The site on this Actinomycetes recombinase family protein posed a mixed chemical problem. A patch of valine, leucine, isoleucine and proline lay beside a cluster of arginines, with acidic residues scattered through both regions. A binder had to cover the nonpolar surface while accommodating charges of both signs. All effects on binding described here, like the structures behind them, came from computational prediction and were never measured in a laboratory.

Target sequence: MARTAILYARSNRRENVDRQVRELEEWCDRAGVVPVSTVAEVAIGVRASRRCKQVLMDAAAGLADLVLIRDVSRLSEDPAQLEQIIGEHRSRLAISREDRHH

Starting binder, an 83-residue minibinder: MSKEEFKEELADLVYDLMLGIVDAYAEGDITKKQAVKILKNIAKKAIKLGILSKKEAKEFLKFQEEEAPEVIKEVLEELEEEE

Predicted structure:
Amino acid sequence: MARTAILYARSNRRENVDRQVRELEEWCDRAGVVPVSTVAEVAIGVRASRRCKQVLMDAAAGLADLVLIRDVSRLSEDPAQLEQIIGEHRSRLAISREDRHH
Amino acid sequence: MSKEEFKEELADLVYDLMLGIVDAYAEGDITKKQAVKILKNIAKKAIKLGILSKKEAKEFLKFQEEEAPEVIKEVLEELEEEE
């Protein structure tokens, strides 16, 4: 049974958001994950946006198995908020670049 | 999960956060000035919260120097100046 994902992308610039979305879609193809929704933001901010929080809540409510992001900085640049988000949502987060830099 | 395991996971999370910022800089998403500020703030906060030691933060940043030397060198200089 294929797991489902909401794809979440955020960057300052549309070109970078579009690149993120393509990367996430390619990841889904390789992993056999079904993208059921894409939430793409052209936004500036240190902390998680309202839309980011809604995506996490939608997955927590069972609308998808996963929220797929490029890397954790797309959720928040604030370590304290990031810790809170990861602590609550770890089991439903997938990260396309999780193995690149360790 | 033990307290030690949780702390190690938080450290890995901070490392992943800093890597995401390095990637954003390398891909042109943020400027050098923004990357330096953001990385310095992440490292300082992780140290203050006890997630990373100063030595651990500096070692990780040095490991990233190959990818973003101009950013990493400046972040390391600023972290030293705060001693």

The binder's first helix made most of the contacts. Its Leu13 and Leu17 covered the target's nonpolar patch, while its Asp23 and Glu27, with Asp29 in the following loop, faced the arginines. The second helix lay against the target's Glu77, Asp78 and Pro79. Each variant was built from, and compared with, the best design up to that point, called the template. Every swap refers to a binder position.

## D16N and F63G

Swapping D16N and F63G together greatly improved predicted binding. In the binder's first helix, Asp16 had only grazed the target's Val72 and His102. Asn16 settled against the target's Asp71 and Val72 and hydrogen-bonded to the backbone of its Val72 and Arg97. An amide can donate hydrogen bonds, which a carboxylate cannot, and it probably sat more comfortably beside an acidic residue.

Position 63, in the third helix, had no lasting target contact as either phenylalanine or glycine. The visible chemistry therefore pointed to Asn16, but neither swap was tested alone. Although the binder's Leu10 and Leu13 lost some packing, this variant became the template.

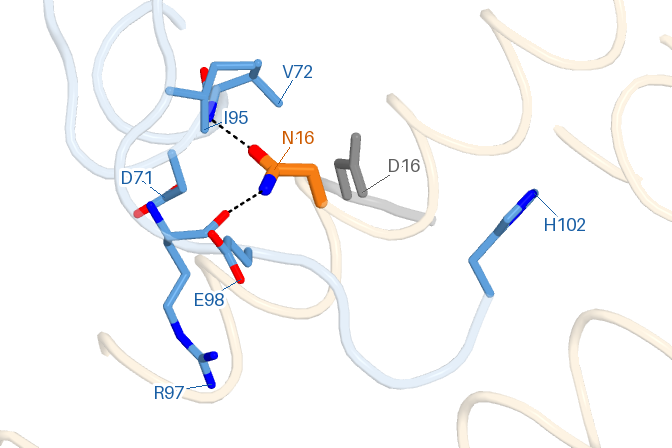
The D16N swap near the target's Asp71, Val72 and Arg97, with the old side chain gray, the new one orange and target residues blue. Here and below, any dashes link polar atoms that lie close in one sampled model; the text goes by what most predictions agree on, which may be fewer bonds.

## E67D

With E67D, predicted binding was essentially unchanged. Glu67, in the binder's third helix, had brushed the target's Arg97, and the shorter aspartate made no persistent contact. The swap preserved the charge and gave up only a marginal interaction, which suggested that this contact mattered little. The template was kept.

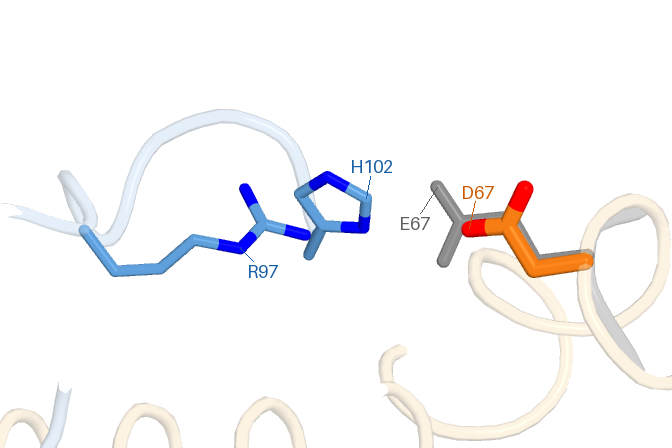
The E67D swap with the target's Arg97 and His102.

## N16M and G20Q

The calculation strongly disfavored N16M combined with G20Q, and it could not place the binder reliably. Methionine lacked the amide through which the binder's Asn16 had bonded to the target backbone. Gly20, one helical turn along, had lain close to the target's Arg70, Asp71, Ser73 and Arg74, where a glutamine may have found too little room. Either swap could have been responsible, and neither was retained.

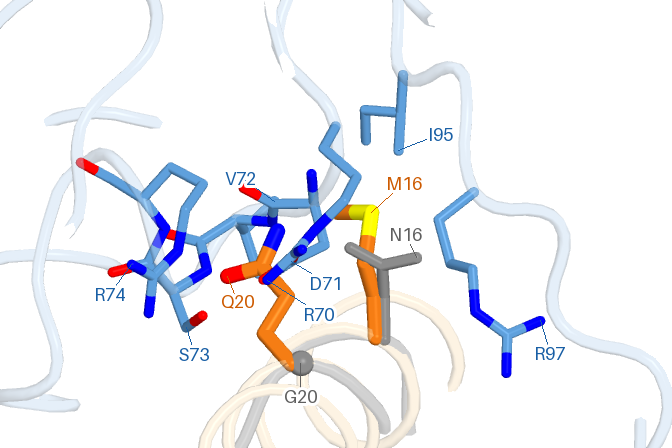
The N16M and G20Q swaps, laid onto the template's pose, near the target's Arg70, Asp71, Val72, Ser73 and Arg74.

## E9K and E27R

Predicted binding fell sharply with E9K and E27R, leaving no dependable model of the complex. In the template's first helix, Glu9 had formed a salt bridge with the target's Arg90. Glu27 had paired with the target's Arg19 and Arg70, and had also made packing and a backbone hydrogen bond with the target's Asn16. Both swaps put a positive charge where an acid had faced arginine, so repulsion was a likely cause. The pair was discarded.

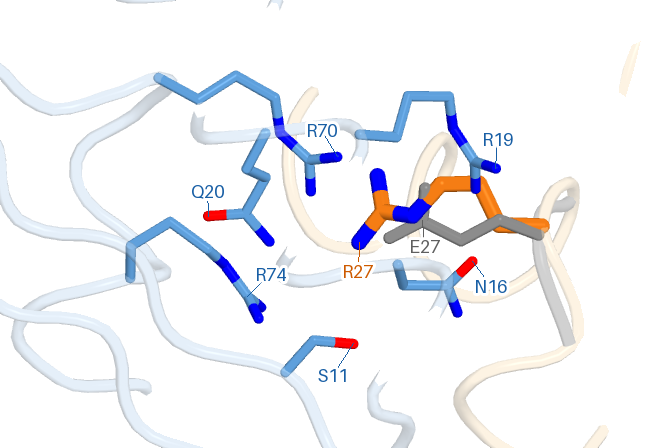
The E27R swap from this pair, overlaid on the template's pose beside the target's Asn16, Arg19 and Arg70.

## I30V

The I30V swap reduced predicted binding. Ile30, in the loop after the binder's first helix, had lightly touched the target's Asn12, whereas valine lightly touched its Glu77. Elsewhere, the binder's Ile21 lost contact with the target's Ser73, and its Lys45 with the target's Pro79. The local contacts explained little, though removing a methyl group may have changed how the binder's helices sat together. Isoleucine stayed.

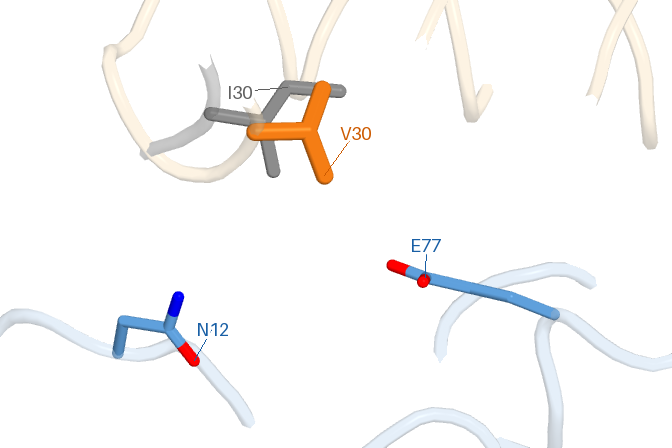
The I30V swap with the target's Asn12 and Glu77.

## E27R

On its own, E27R was heavily disfavored by the calculation, and again no credible binding arrangement emerged. Reversing this charge was thus enough to disrupt the modelled complex, and the earlier pair revealed nothing separate about E9K. A long, positive side chain presumably could not occupy the place beside the target's Arg19 and Arg70 that had suited a carboxylate. The template kept Glu27.

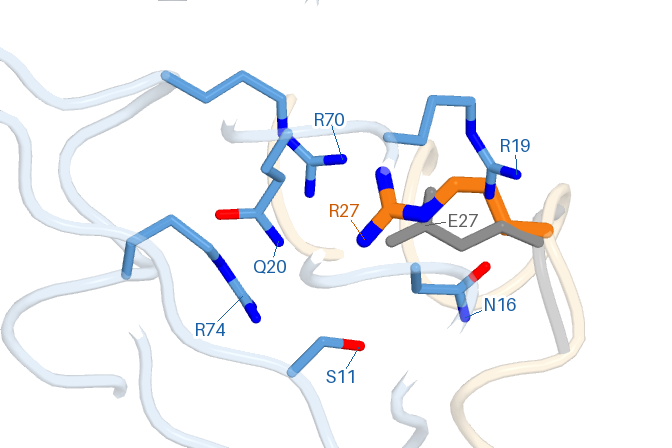
The single E27R swap, placed on the template's pose near the target's Arg19 and Arg70.

## L17S and D23E

Combining L17S with D23E greatly reduced predicted binding and left the binder's position uncertain. Its Leu17 had rested against the target's Val72, Ser73 and Leu82, a surface that a small, polar serine would cover poorly. Its Asp23 had formed a salt bridge with the target's Arg97 while lying near the like-charged Asp71. Glutamate kept the charge but extended its reach, possibly upsetting that balance. The effects could not be separated, and both swaps were dropped.

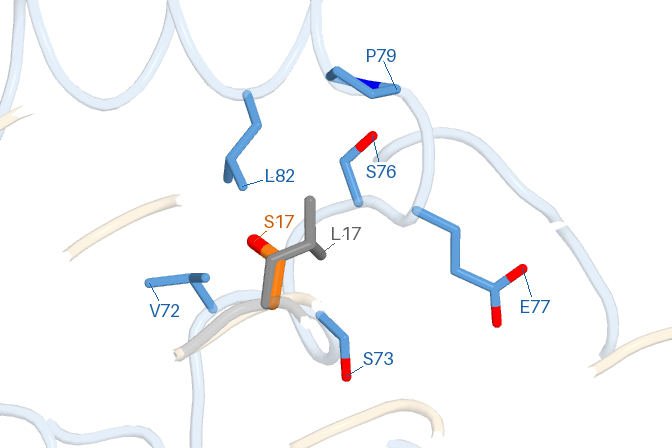
The L17S swap, superimposed on the template's pose, among the target's Val72, Ser73, Pro79 and Leu82.

## D23Q

The calculation also strongly disfavored D23Q, for which it found no trustworthy complex. A neutral glutamine should have eased any repulsion from the target's Asp71, but it gave up the salt bridge to the target's Arg97 and lengthened the side chain. Both replacements tried at binder position 23 were longer than aspartate, so size may have mattered as well as charge. Asp23 remained.

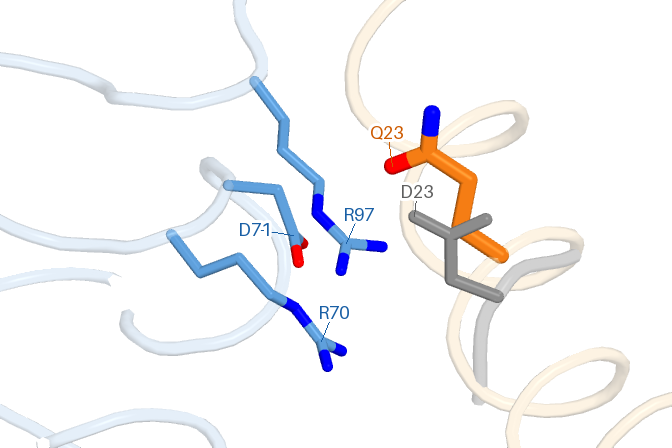
The D23Q swap beside the target's Arg70, Asp71 and Arg97.

## L13I and K45R

Predicted binding was reduced by L13I together with K45R. Locally, both swaps added contacts. The binder's Ile13 kept leucine's contact with the target's Ile86 and also reached its Leu82. In the second helix, Arg45 stayed against the target's Pro79, as lysine had, and added a salt bridge to its Asp78.

However, the binder's Asn16 lost its packing against the target's Asp71 and Val72, along with its hydrogen bond to the Val72 backbone. Isoleucine branches close to the backbone and may have nudged the helix, although neither swap was isolated. The added contacts did not amount to a better design, and the template stood.

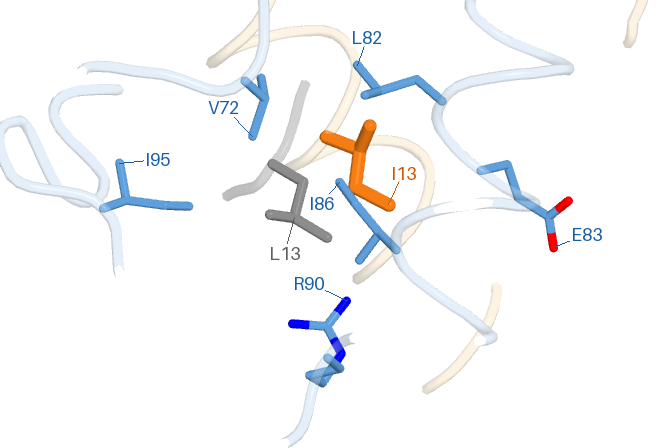
The L13I swap among the target's Val72, Leu82 and Ile86.

## D29L

The D29L swap caused a large drop in predicted binding, with no reliable placement of the binder. From the binder's loop, Asp29 had hydrogen-bonded to the target's Ser11 and Asn16 and shared a backbone hydrogen bond with its Asn12. Leucine is roughly similar in shape, but its side chain cannot form hydrogen bonds. This polar corner of the target apparently needed a polar partner, and aspartate was retained.

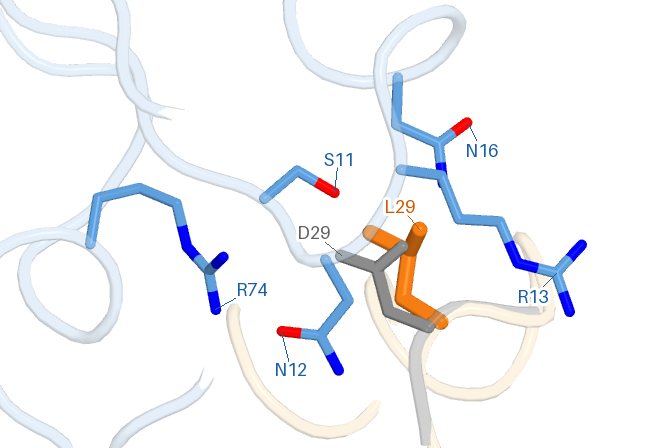
The D29L swap, set onto the template's pose near the target's Ser11, Asn12 and Asn16.

## N16M and F60I

Pairing N16M with F60I reduced predicted binding and shifted the binder on the target. Met16 lost asparagine's backbone hydrogen bonds and its contacts with the target's Asp71 and Val72, lying instead against the target's His101. Phe60, in the binder's third helix, had touched that histidine, whereas Ile60 had no consistent contact.

Both variants carrying Met16 fared poorly, consistent with a preference for a polar side chain there, but each included another swap. That a complex could still be modelled here hinted that Gln20 had contributed to the earlier, larger loss. Neither swap was carried forward.

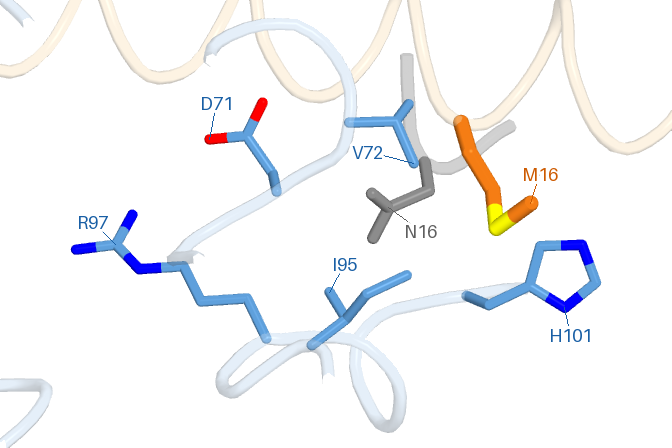
The N16M swap with the target's Asp71, Val72, Arg97 and His101.

## K45F

The calculation favored K45F. Lys45, in the binder's second helix, had leaned on the target's Pro79, and phenylalanine covered both Pro79 and the neighboring Ala80. The binder's Leu17 and Ile42 also gained contact with that proline. Aromatic faces stack well against proline rings, and the swap seemed to consolidate a small nonpolar cluster around this one. The variant became the template.

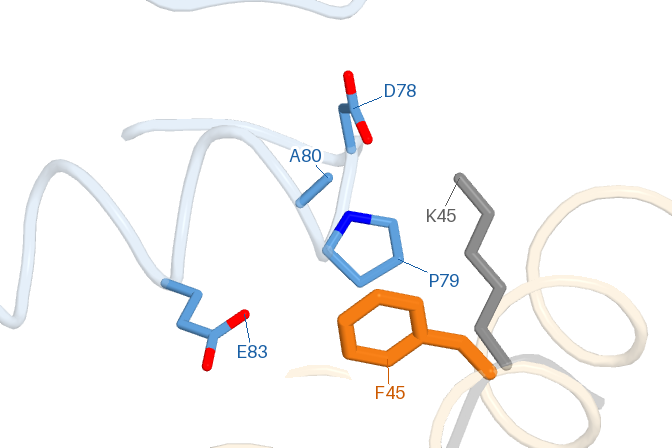
The K45F swap beside the target's Asp78, Pro79 and Ala80.

## A24S

Predicted binding improved with A24S. Ala24, in the binder's first helix, had made only glancing contact with the target's Arg70 and Arg74. Serine hydrogen-bonded to Arg74, plausibly because its hydroxyl supplied an acceptor with little added bulk.

The rest of the helix adjusted too. The binder's Leu10 regained the target's Glu83, and its Leu13 regained the target's Val72 and Leu82. Meanwhile, the binder's Glu9 lost its salt bridge, and its Asn16 lost contact with the target's Asp71 and the bond to the Val72 backbone, so those interactions were evidently not indispensable. This variant was adopted as the template.

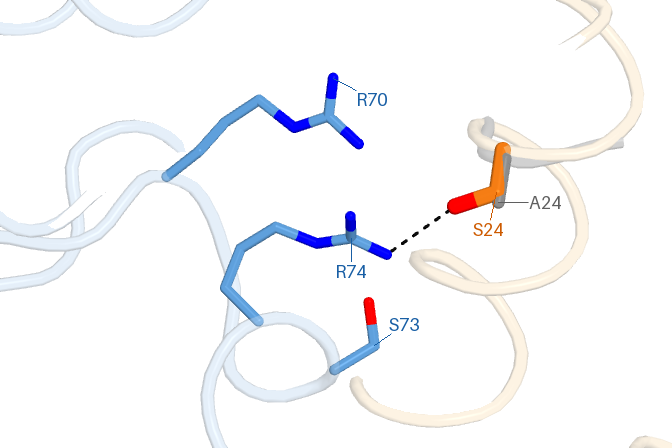
The A24S swap near the target's Arg70, Ser73 and Arg74.

## F6R and I42Y

Together, F6R and I42Y were strongly disfavored, and the calculation did not settle on a convincing complex. Phe6, early in the binder's first helix, had only skimmed the target's Glu83, while Ile42 in the second helix had sat against its Pro79. Tyrosine may have crowded the cluster around the proline, or arginine may have disturbed the binder's own packing. The cause remained unresolved, and both swaps were rejected.

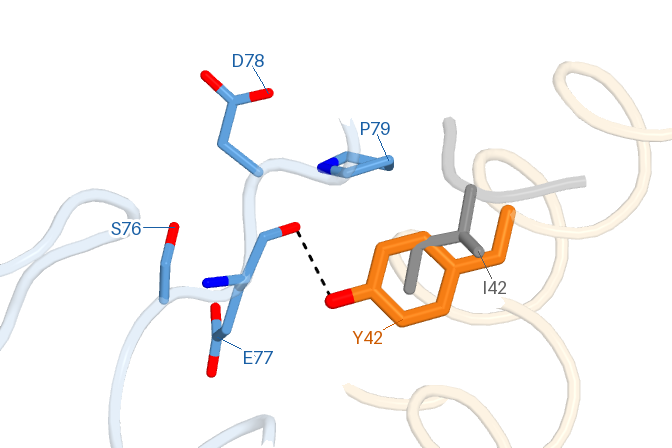
The I42Y swap near the target's Glu77, Asp78 and Pro79.

## F45M

Predicted binding was greatly reduced by F45M. Methionine still touched the target's Pro79 but no longer reached its Ala80. Farther away, the binder's Glu27 lost its salt bridge to the target's Arg19, its Leu10 left the target's Glu83, and its Asp29 traded a bond to the target's Arg13 backbone for one to Ser11. A flexible chain probably covered the proline less well than a flat ring, although these contacts did not fully explain so large a loss. Phe45 was kept.

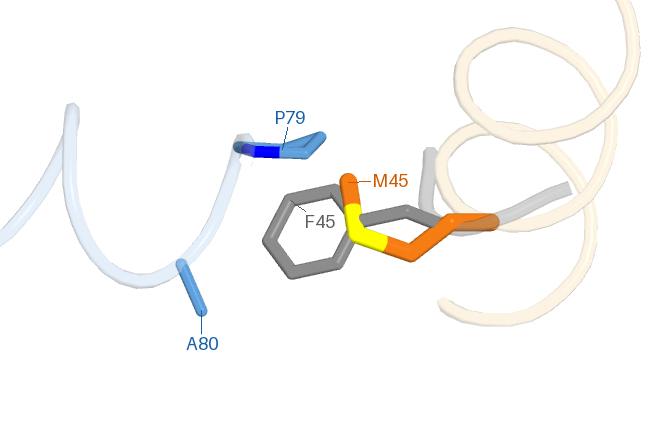
The F45M swap with the target's Pro79 and Ala80.

## F45W

Enlarging the ring with F45W left predicted binding about the same. Like phenylalanine, tryptophan covered the target's Pro79 and Ala80, supporting the inference that this spot suited an aromatic face more than nonpolar character alone. The extra bulk brought no evident benefit, and the binder's Leu19 lost contact with the target's Arg100 and His101, as did its Glu27 with the target's Arg19. The template retained phenylalanine.

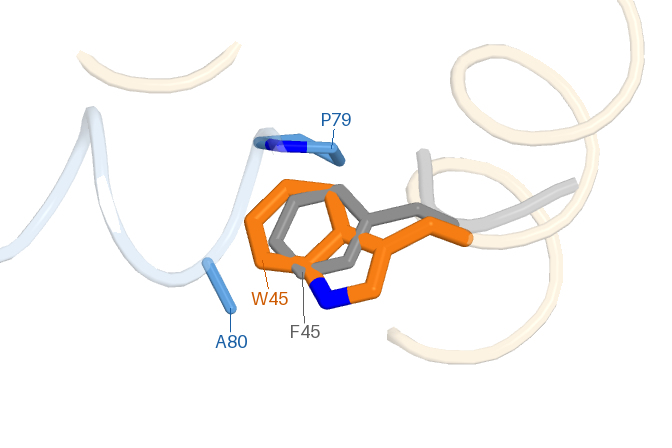
The F45W swap with the target's Pro79 and Ala80.

## The final design

The best design carried D16N, A24S, K45F and F63G. Its predicted binding was greatly improved over the start, and its interface was modelled with confidence.

Final sequence: MSKEEFKEELADLVYNLMLGIVDSYAEGDITKKQAVKILKNIAKFAIKLGILSKKEAKEFLKGQEEEAPEVIKEVLEELEEEE

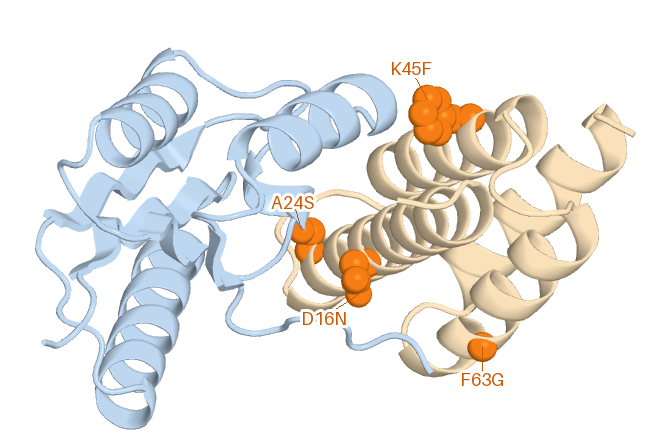
The final complex, with the target pale blue, the binder pale orange and the side chains that differ from the start shown as orange spheres.

## What the target wanted

On the polar side, the predictions favored aspartate at binder position 23 against the target's Arg97, and glutamate at 27 against its Arg19 and Arg70. They also favored a small hydrogen-bond acceptor at 24 for the target's Arg74, and aspartate at 29 for its loop around Ser11 and Asn12. Asparagine at binder position 16 was less certain, since it arrived alongside F63G and had no steady contacts in the final model.

On the nonpolar side, the best model used the binder's Leu13 and Leu17 to cover the target's Val72, Pro79, Leu82 and Ile86, with the binder's Ile42 also against Pro79. The calculation favored an aromatic ring at position 45, spanning the target's Pro79 and Ala80, with phenylalanine sufficient.

The clearest swaps to avoid, each disfavored on its own, were arginine at binder position 27, glutamine at 23, leucine at 29, methionine at 45 and, less severely, valine at 30. Evidence against bulk at 20 or 42 and serine at 17 came only from paired swaps. Overall, the predictions favored acidic and small polar side chains facing the target's arginines, with close nonpolar packing around its Pro79.